The target is an L,D-TPase catalytic domain-containing protein from Pacificimonas.

Target sequence: MVMAAGGLAIAPAQADDATAPYMAADDGAPSLFDVELKPGEFIWEPELAADGEVHAYVDLGRQLVHVYRGDTRIGMSTISSGMPGHETPTGTFEILQKRVEHYSNLYNNAPMPYMQRLTWDGIAFHVGKLPGEPASHGCIRLPREFAMAFFDTTSMGGVVEIAGLAGVEDPQLAAGDFREAPLTPEAQTAELNRAAANGELDIDEL

Starting minibinder: MLEYANLALAPLLRGRLHLVVPHRISSADGVKYLYQIYPLDDRGRIDRSRASLDVLVDVRDGEPVSLRYRIRRRR

The two are predicted to dock like this:
Amino acid sequence: MVMAAGGLAIAPAQADDATAPYMAADDGAPSLFDVELKPGEFIWEPELAADGEVHAYVDLGRQLVHVYRGDTRIGMSTISSGMPGHETPTGTFEILQKRVEHYSNLYNNAPMPYMQRLTWDGIAFHVGKLPGEPASHGCIRLPREFAMAFFDTTSMGGVVEIAGLAGVEDPQLAAGDFREAPLTPEAQTAELNRAAANGELDIDEL
Amino acid sequence: MLEYANLALAPLLRGRLHLVVPHRISSADGVKYLYQIYPLDDRGRIDRSRASLDVLVDVRDGEPVSLRYRIRRRR
Repeated sequence: MVMAAGGLAIAPAQADDATAPYMAADDGAPSLFDVELKPGEFIWEPELAADGEVHAYVDLGRQLVHVYRGDTRIGMSTISSGMPGHETPTGTFEILQKRVEHYSNLYNNAPMPYMQRLTWDGIAFHVGKLPGEPASHGCIRLPREFAMAFFDTTSMGGVVEIAGLAGVEDPQLAAGDFREAPLTPEAQTAELNRAAANGELDIDEL
Repeated sequence: MLEYANLALAPLLRGRLHLVVPHRISSADGVKYLYQIYPLDDRGRIDRSRASLDVLVDVRDGEPVSLRYRIRRRR
């Protein structure tokens, strides 16, 4: 099958509009993960790699987790990490424990579904609410469907790197100034001609 | 992953060559597809002198239910 995207293992594109990557230095392909996600959104594409050890990188500044199989990124999700005063620790960790059902002894038996323990003092990945900011007591909250898929893919002893500083960098930006379009091609053409005639759209730049 | 690429507002592209980069974005509310569409030059490289097009398709029960778009410009 022909891949219309032009490649699966693409170097990350720059987010900066002046340097959006056409990358002679980066092999020239856009990243499959250079995407602005809203809280609770994720991308999961495990088929991008057939084998390799699974590991994760948590970017606290952007409130994202990235999942790799070998050298290939296979997933990316929004997270909610520890709030101010309960910061998620940085460093290199290994998955110490995995439980589909777990209850926090520290927080009145609060459920922690699909828990993956990173420290014995209570830092873990688990399903939880993602309000759009660091809001936990230190754990890394994940969207439910991502947490399930991530849990099924990781192994005990899997490496997790956590870096950055929550609240210092902008979280991933919401989708920008999108416009509605009709779902049929002829209606799309009519709407686009109207937008161009009104100066709302310059189709010659495409 | 390209099931909805035909909704990429093909008349905007006016027969000129483009690269489509699909993203399948999941959430509790369902799935949406973001297609980032980059203009290509005569050598098949991304032409940074022209704008890119983003097309976002929300899908419910396997059917597209909304289509949105934006033009991204290089500055």

Every structure and binding effect described here is a computational prediction, not a measurement.

Is binding lost when the starting binder takes p.Leu7Ala and p.Lys32Arg?

Result: No, a gain is predicted, and this design becomes the reference. In strand 2, Arg32 keeps lysine's salt bridge to target Glu41 and adds a hydrogen bond to the target's Glu36 backbone, despite the like charge of target Lys38 nearby. Helix 1 position 7 stays peripheral. Arginine's extra donors may help, but the pose shifts and neither change is tested alone.

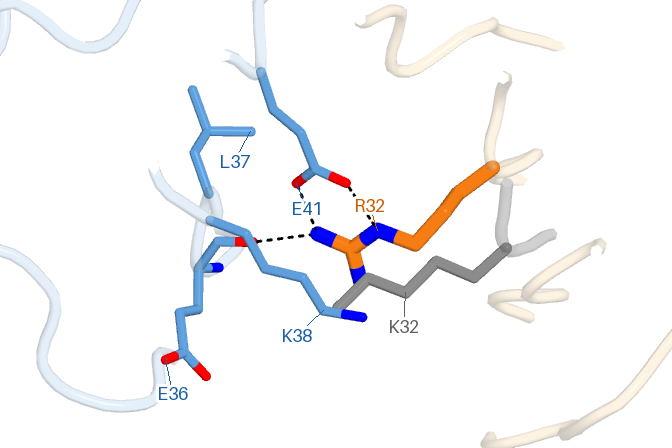
p.Lys32Arg, with the old side chain gray, the new one orange, and target Glu36, Leu37, Lys38 and Glu41 blue. These views use one predicted model apiece and draw its polar contacts as dashes; a bond that most other predictions lack is treated as absent in the text.

Can p.Leu13Met with p.Pro22Ala be regarded as beneficial for engaging the target?

Result: No, the pair is predicted to be highly detrimental and is dropped. Helix 1 position 13 loses its contact with target Leu8, and strand 1 position 22 no longer rests against target Ile10. Either change could be responsible.

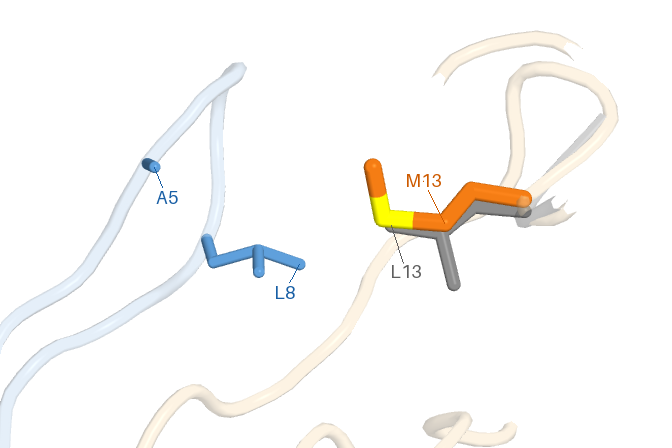
p.Leu13Met beside target Ala5 and Leu8.

Is it true, as my colleague thinks, that the design with p.Ala8Leu and p.Leu17Arg binds more poorly than the reference?

Result: No, predicted binding is comparable, and the reference stays. The larger leucine in helix 1 settles against target Gln188, while loop Arg17 finds no lasting partner. Added contact need not mean a net gain.

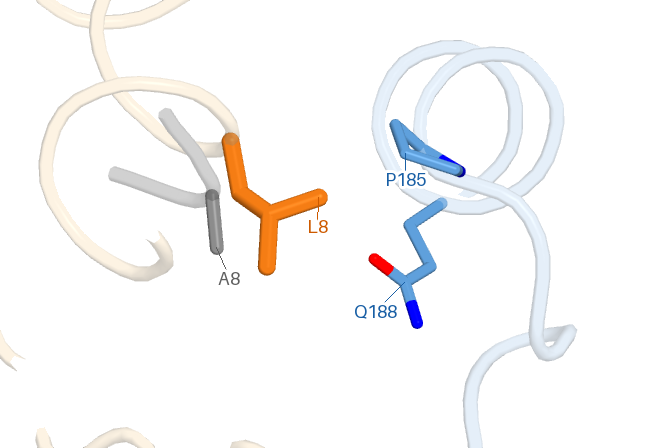
p.Ala8Leu near target Pro185 and Gln188.

Does p.Tyr35Phe leave binding intact?

Result: No, it severely impairs modelled binding and is discarded. Neither ring at this strand 2 position makes steady contact with the target, so the contacts do not explain the cost of removing the hydroxyl.

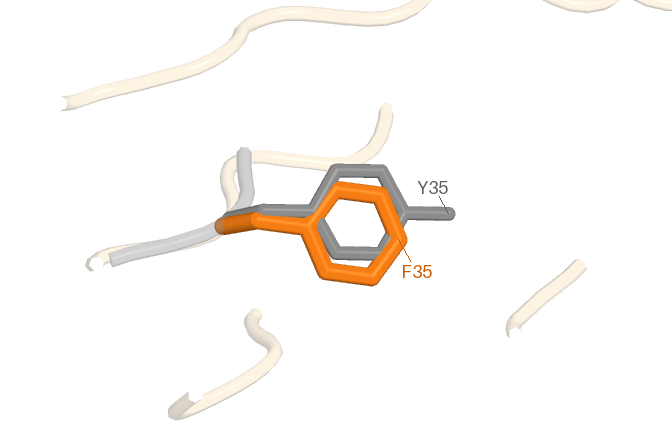
p.Tyr35Phe, with no target residue close enough to draw.

Is p.Arg72Tyr expected to enhance or reduce affinity?

Result: It is expected to enhance it, and the change joins the reference. In strand 4, Arg72 hydrogen-bonds to target Ser31, whereas Tyr72 lies against target Ala29 and Pro30. Binder Arg70 also gains contact with that proline. An aromatic ring plausibly suits this small nonpolar patch.

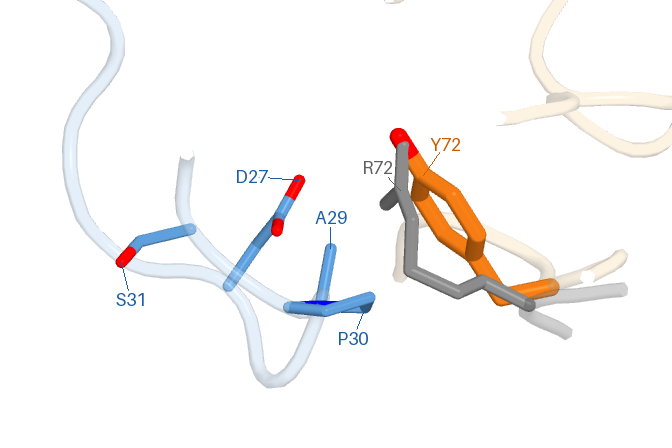
p.Arg72Tyr with target Asp27, Ala29, Pro30 and Ser31.

Is binding lost with p.Ser66Ala?

Result: Yes, predicted binding declines, so serine stays. This strand 4 residue only grazes target Glu180 and Leu183, and alanine still brushes the latter. The cost may be indirect: binder Leu34 leaves target Leu32 and Phe178, and binder Arg70 loses its hydrogen bond to target Ser31.

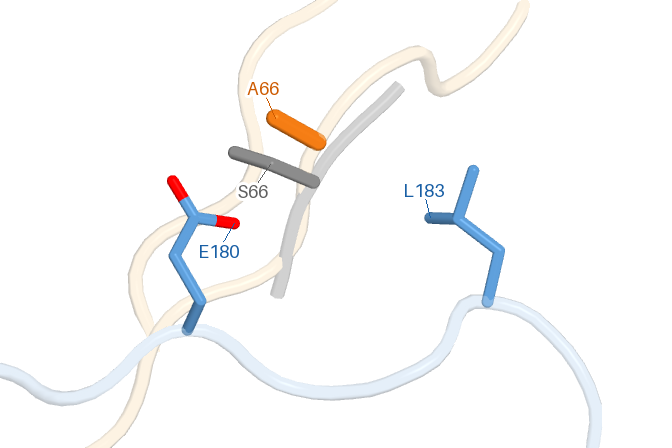
p.Ser66Ala near target Glu180 and Leu183.

Can p.Leu13Asn with p.Asp54Thr be considered beneficial?

Result: No, the computed effect is strongly detrimental, and neither is kept. Polar Asn13 gives up target Leu8, while strand 3 position 54 touches target Phe178 before and after. Binder Tyr38 and Ile46 also part from target Pro21. The two changes' shares cannot be separated.

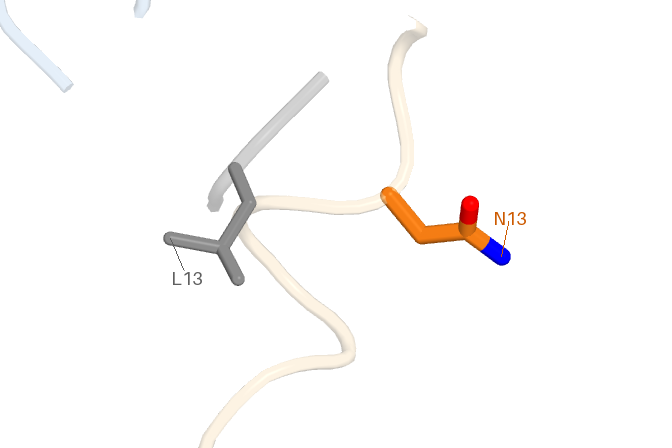
p.Leu13Asn, with the old binder laid onto the new pose and no target residue near enough to draw.

My colleague thinks the p.Ser27Glu design binds more poorly than the reference. Do you agree?

Result: Yes, it fares far worse in the prediction and is set aside. Ser27, in strand 1, sits against target Glu41, so a longer, negative side chain might bring crowding and repulsion. This is tentative, because the variant cannot be placed reliably on the target.

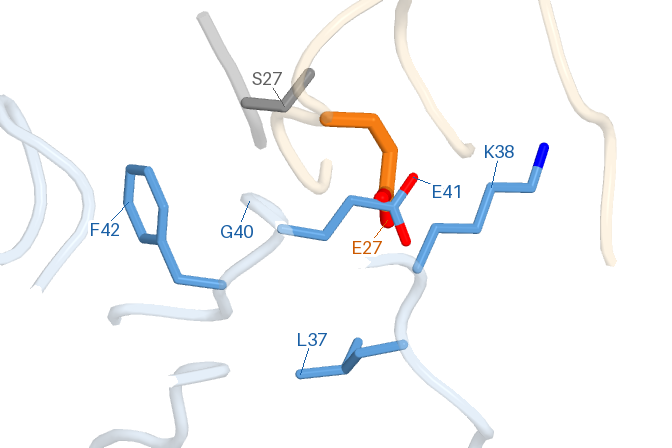
p.Ser27Glu laid onto the earlier design's pose, near target Lys38, Glu41 and Phe42.

Does p.Ser26Met leave binding intact?

Result: No, it impairs predicted binding and is not retained. Methionine preserves this strand 1 position's backbone hydrogen bond and packing with target Phe42, and also reaches target Trp44. Elsewhere, however, binder Leu34 loses target Phe178, and binder Tyr38 and Ile46 lose target Pro21, which may outweigh the gains.

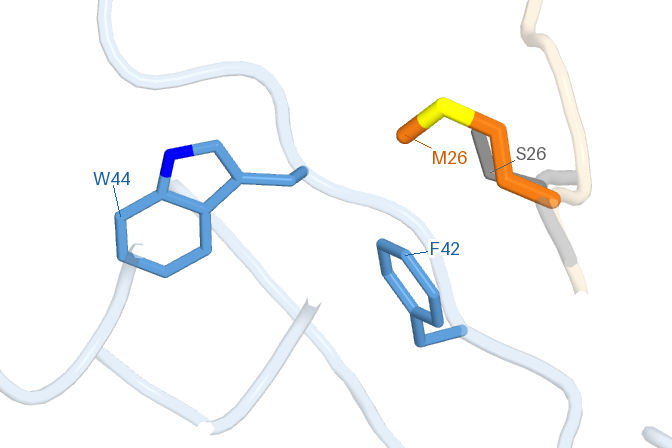
p.Ser26Met beside target Phe42 and Trp44.

Are p.Val21Asn and p.Arg70Ile together expected to enhance or reduce affinity?

Result: They are expected to reduce it greatly, and both are dropped. In strand 4, Arg70 touches target Pro30, Asp177 and Phe178 and hydrogen-bonds to the backbone of target Ser31 and Asp34. Isoleucine, lacking side-chain donors, retains only Asp177 and Phe178. Strand 1 position 21 also loses its faint contacts and the pose shifts, so the cause remains open.

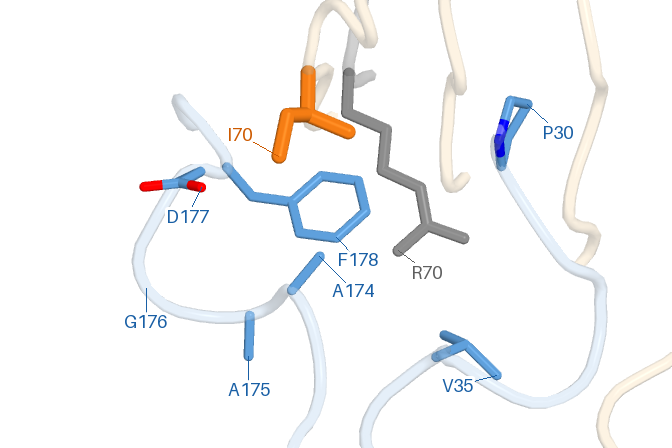
p.Arg70Ile with target Pro30, Val35, Asp177 and Phe178.

Is binding lost with p.Leu13Ser?

Result: No, it is predicted to be preserved, though the reference keeps leucine. Serine loses target Leu8 and merely skims target Gly7, but binder Leu9 now meets Leu8, perhaps compensating. Losing Leu13's contact therefore seems insufficient by itself to explain the earlier paired declines.

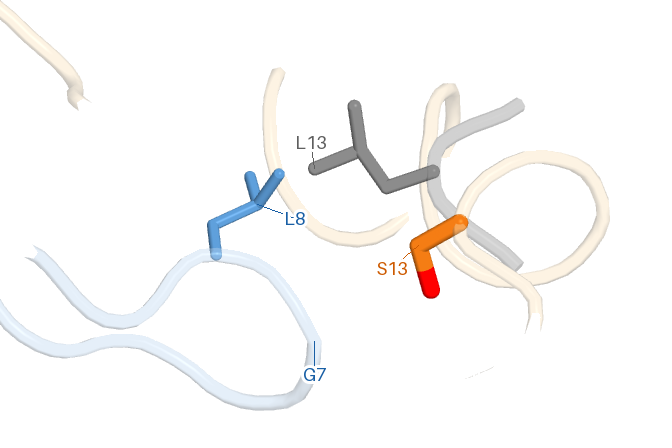
p.Leu13Ser near target Gly7 and Leu8.

Can p.Leu12Val be regarded as beneficial for engaging the target?

Result: No, it is modelled as detrimental, so leucine remains. Both side chains at this helix 1 position touch target Leu192, and valine adds target Ile203. The contacts do not explain the decline, although valine's branching near the backbone generally suits helices less well.

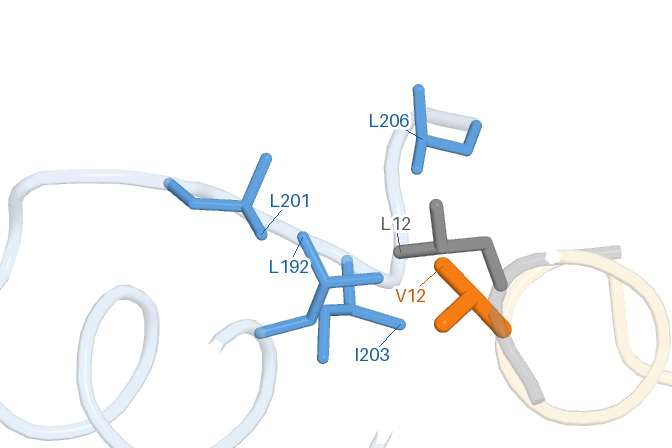
p.Leu12Val among target Leu192, Leu201, Ile203 and Leu206.

Does the design with p.Ala8Ser and p.Arg70Ser bind more poorly than the reference, as my colleague suspects?

Result: Yes, predicted binding is weaker, and the reference stands. Position 8 remains marginal, near target Gln188. Short Ser70 keeps only target Phe178, giving up arginine's hydrogen bonds to the target backbone. That is a plausible cause, though it is not isolated.

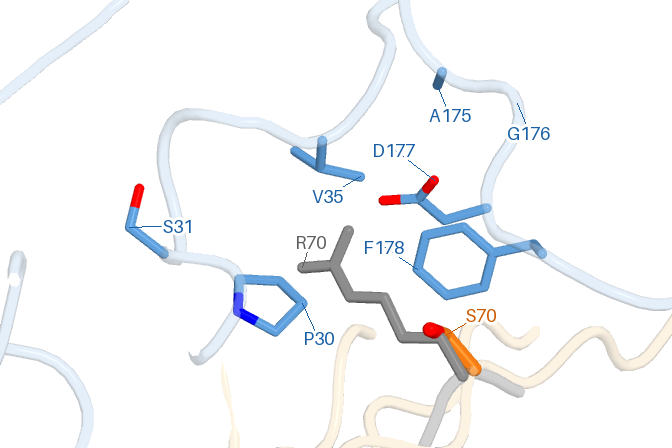
p.Arg70Ser with target Pro30, Ser31, Asp177 and Phe178.

Do p.Leu13Asn and p.Arg70Glu leave binding intact?

Result: No, computed binding falls sharply, and neither is carried forward. Asn13 again loses target Leu8. Glu70 hydrogen-bonds to the backbone of target Asp177 but forfeits target Pro30, Ser31 and Asp34, and the pose moves. A negative charge may suit this acidic neighbourhood poorly, although Asn13 could also contribute.

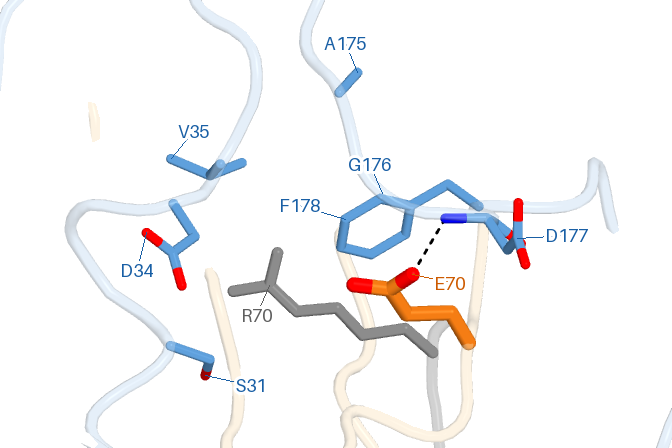
p.Arg70Glu with target Ser31, Asp34, Asp177 and Phe178.

Is p.His23Tyr expected to enhance or reduce affinity?

Result: A large reduction is expected, so histidine stays. In strand 1, His23 touches target Leu32 and hydrogen-bonds to target Glu45. Tyrosine keeps Leu32 and reaches target Ala13 but loses Glu45, while binder Leu34 loses target Leu32 and Phe178. The larger ring probably disturbs a fit that suits histidine.

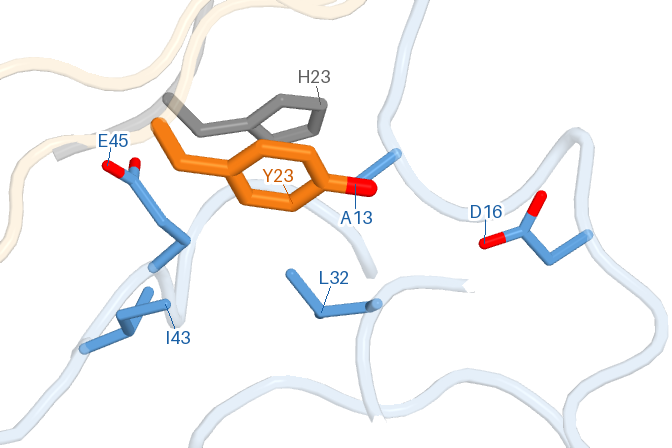
p.His23Tyr near target Ala13, Leu32 and Glu45.

The best design overall carries p.Leu7Ala, p.Lys32Arg and p.Arg72Tyr. It is predicted to bind far better than the starting design, with a confidently modelled interface.

Final sequence: MLEYANAALAPLLRGRLHLVVPHRISSADGVRYLYQIYPLDDRGRIDRSRASLDVLVDVRDGEPVSLRYRIYRRR

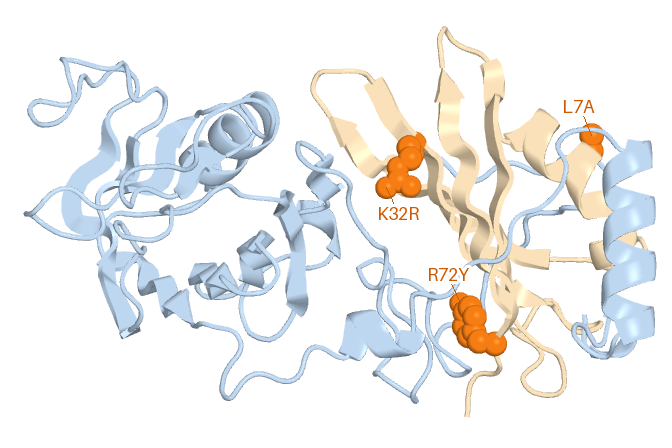
The final complex, with the target pale blue, the binder pale orange, and side chains that differ from the start as orange spheres.

The predictions favor a binder that holds the target's backbone at several sites: binder His18, Ser26, Leu67 and Tyr69 pair with target Ala9, Phe42, Ala181 and Arg179, respectively. Binder Leu34 adds nonpolar contact with target Leu32 and Phe178, a link disrupted in several poorer designs.

Among side chains, single changes support an aromatic tyrosine at binder position 72 against target Ala29 and Pro30, histidine at 23 facing target Glu45, leucine at 12 against target Leu192, and small serines at 26, 27 and 66. Arginines at 32 and 70, which donate hydrogen bonds to target loops, also appear favored, but only on the evidence of paired changes. Position 13 tolerates serine.

The predictions argue against glutamate at binder position 27 beside target Glu41, the bulkier Tyr23 and Met26, valine at 12, and removing the hydroxyl of Tyr35 or Ser66, even though those two make little or no target contact.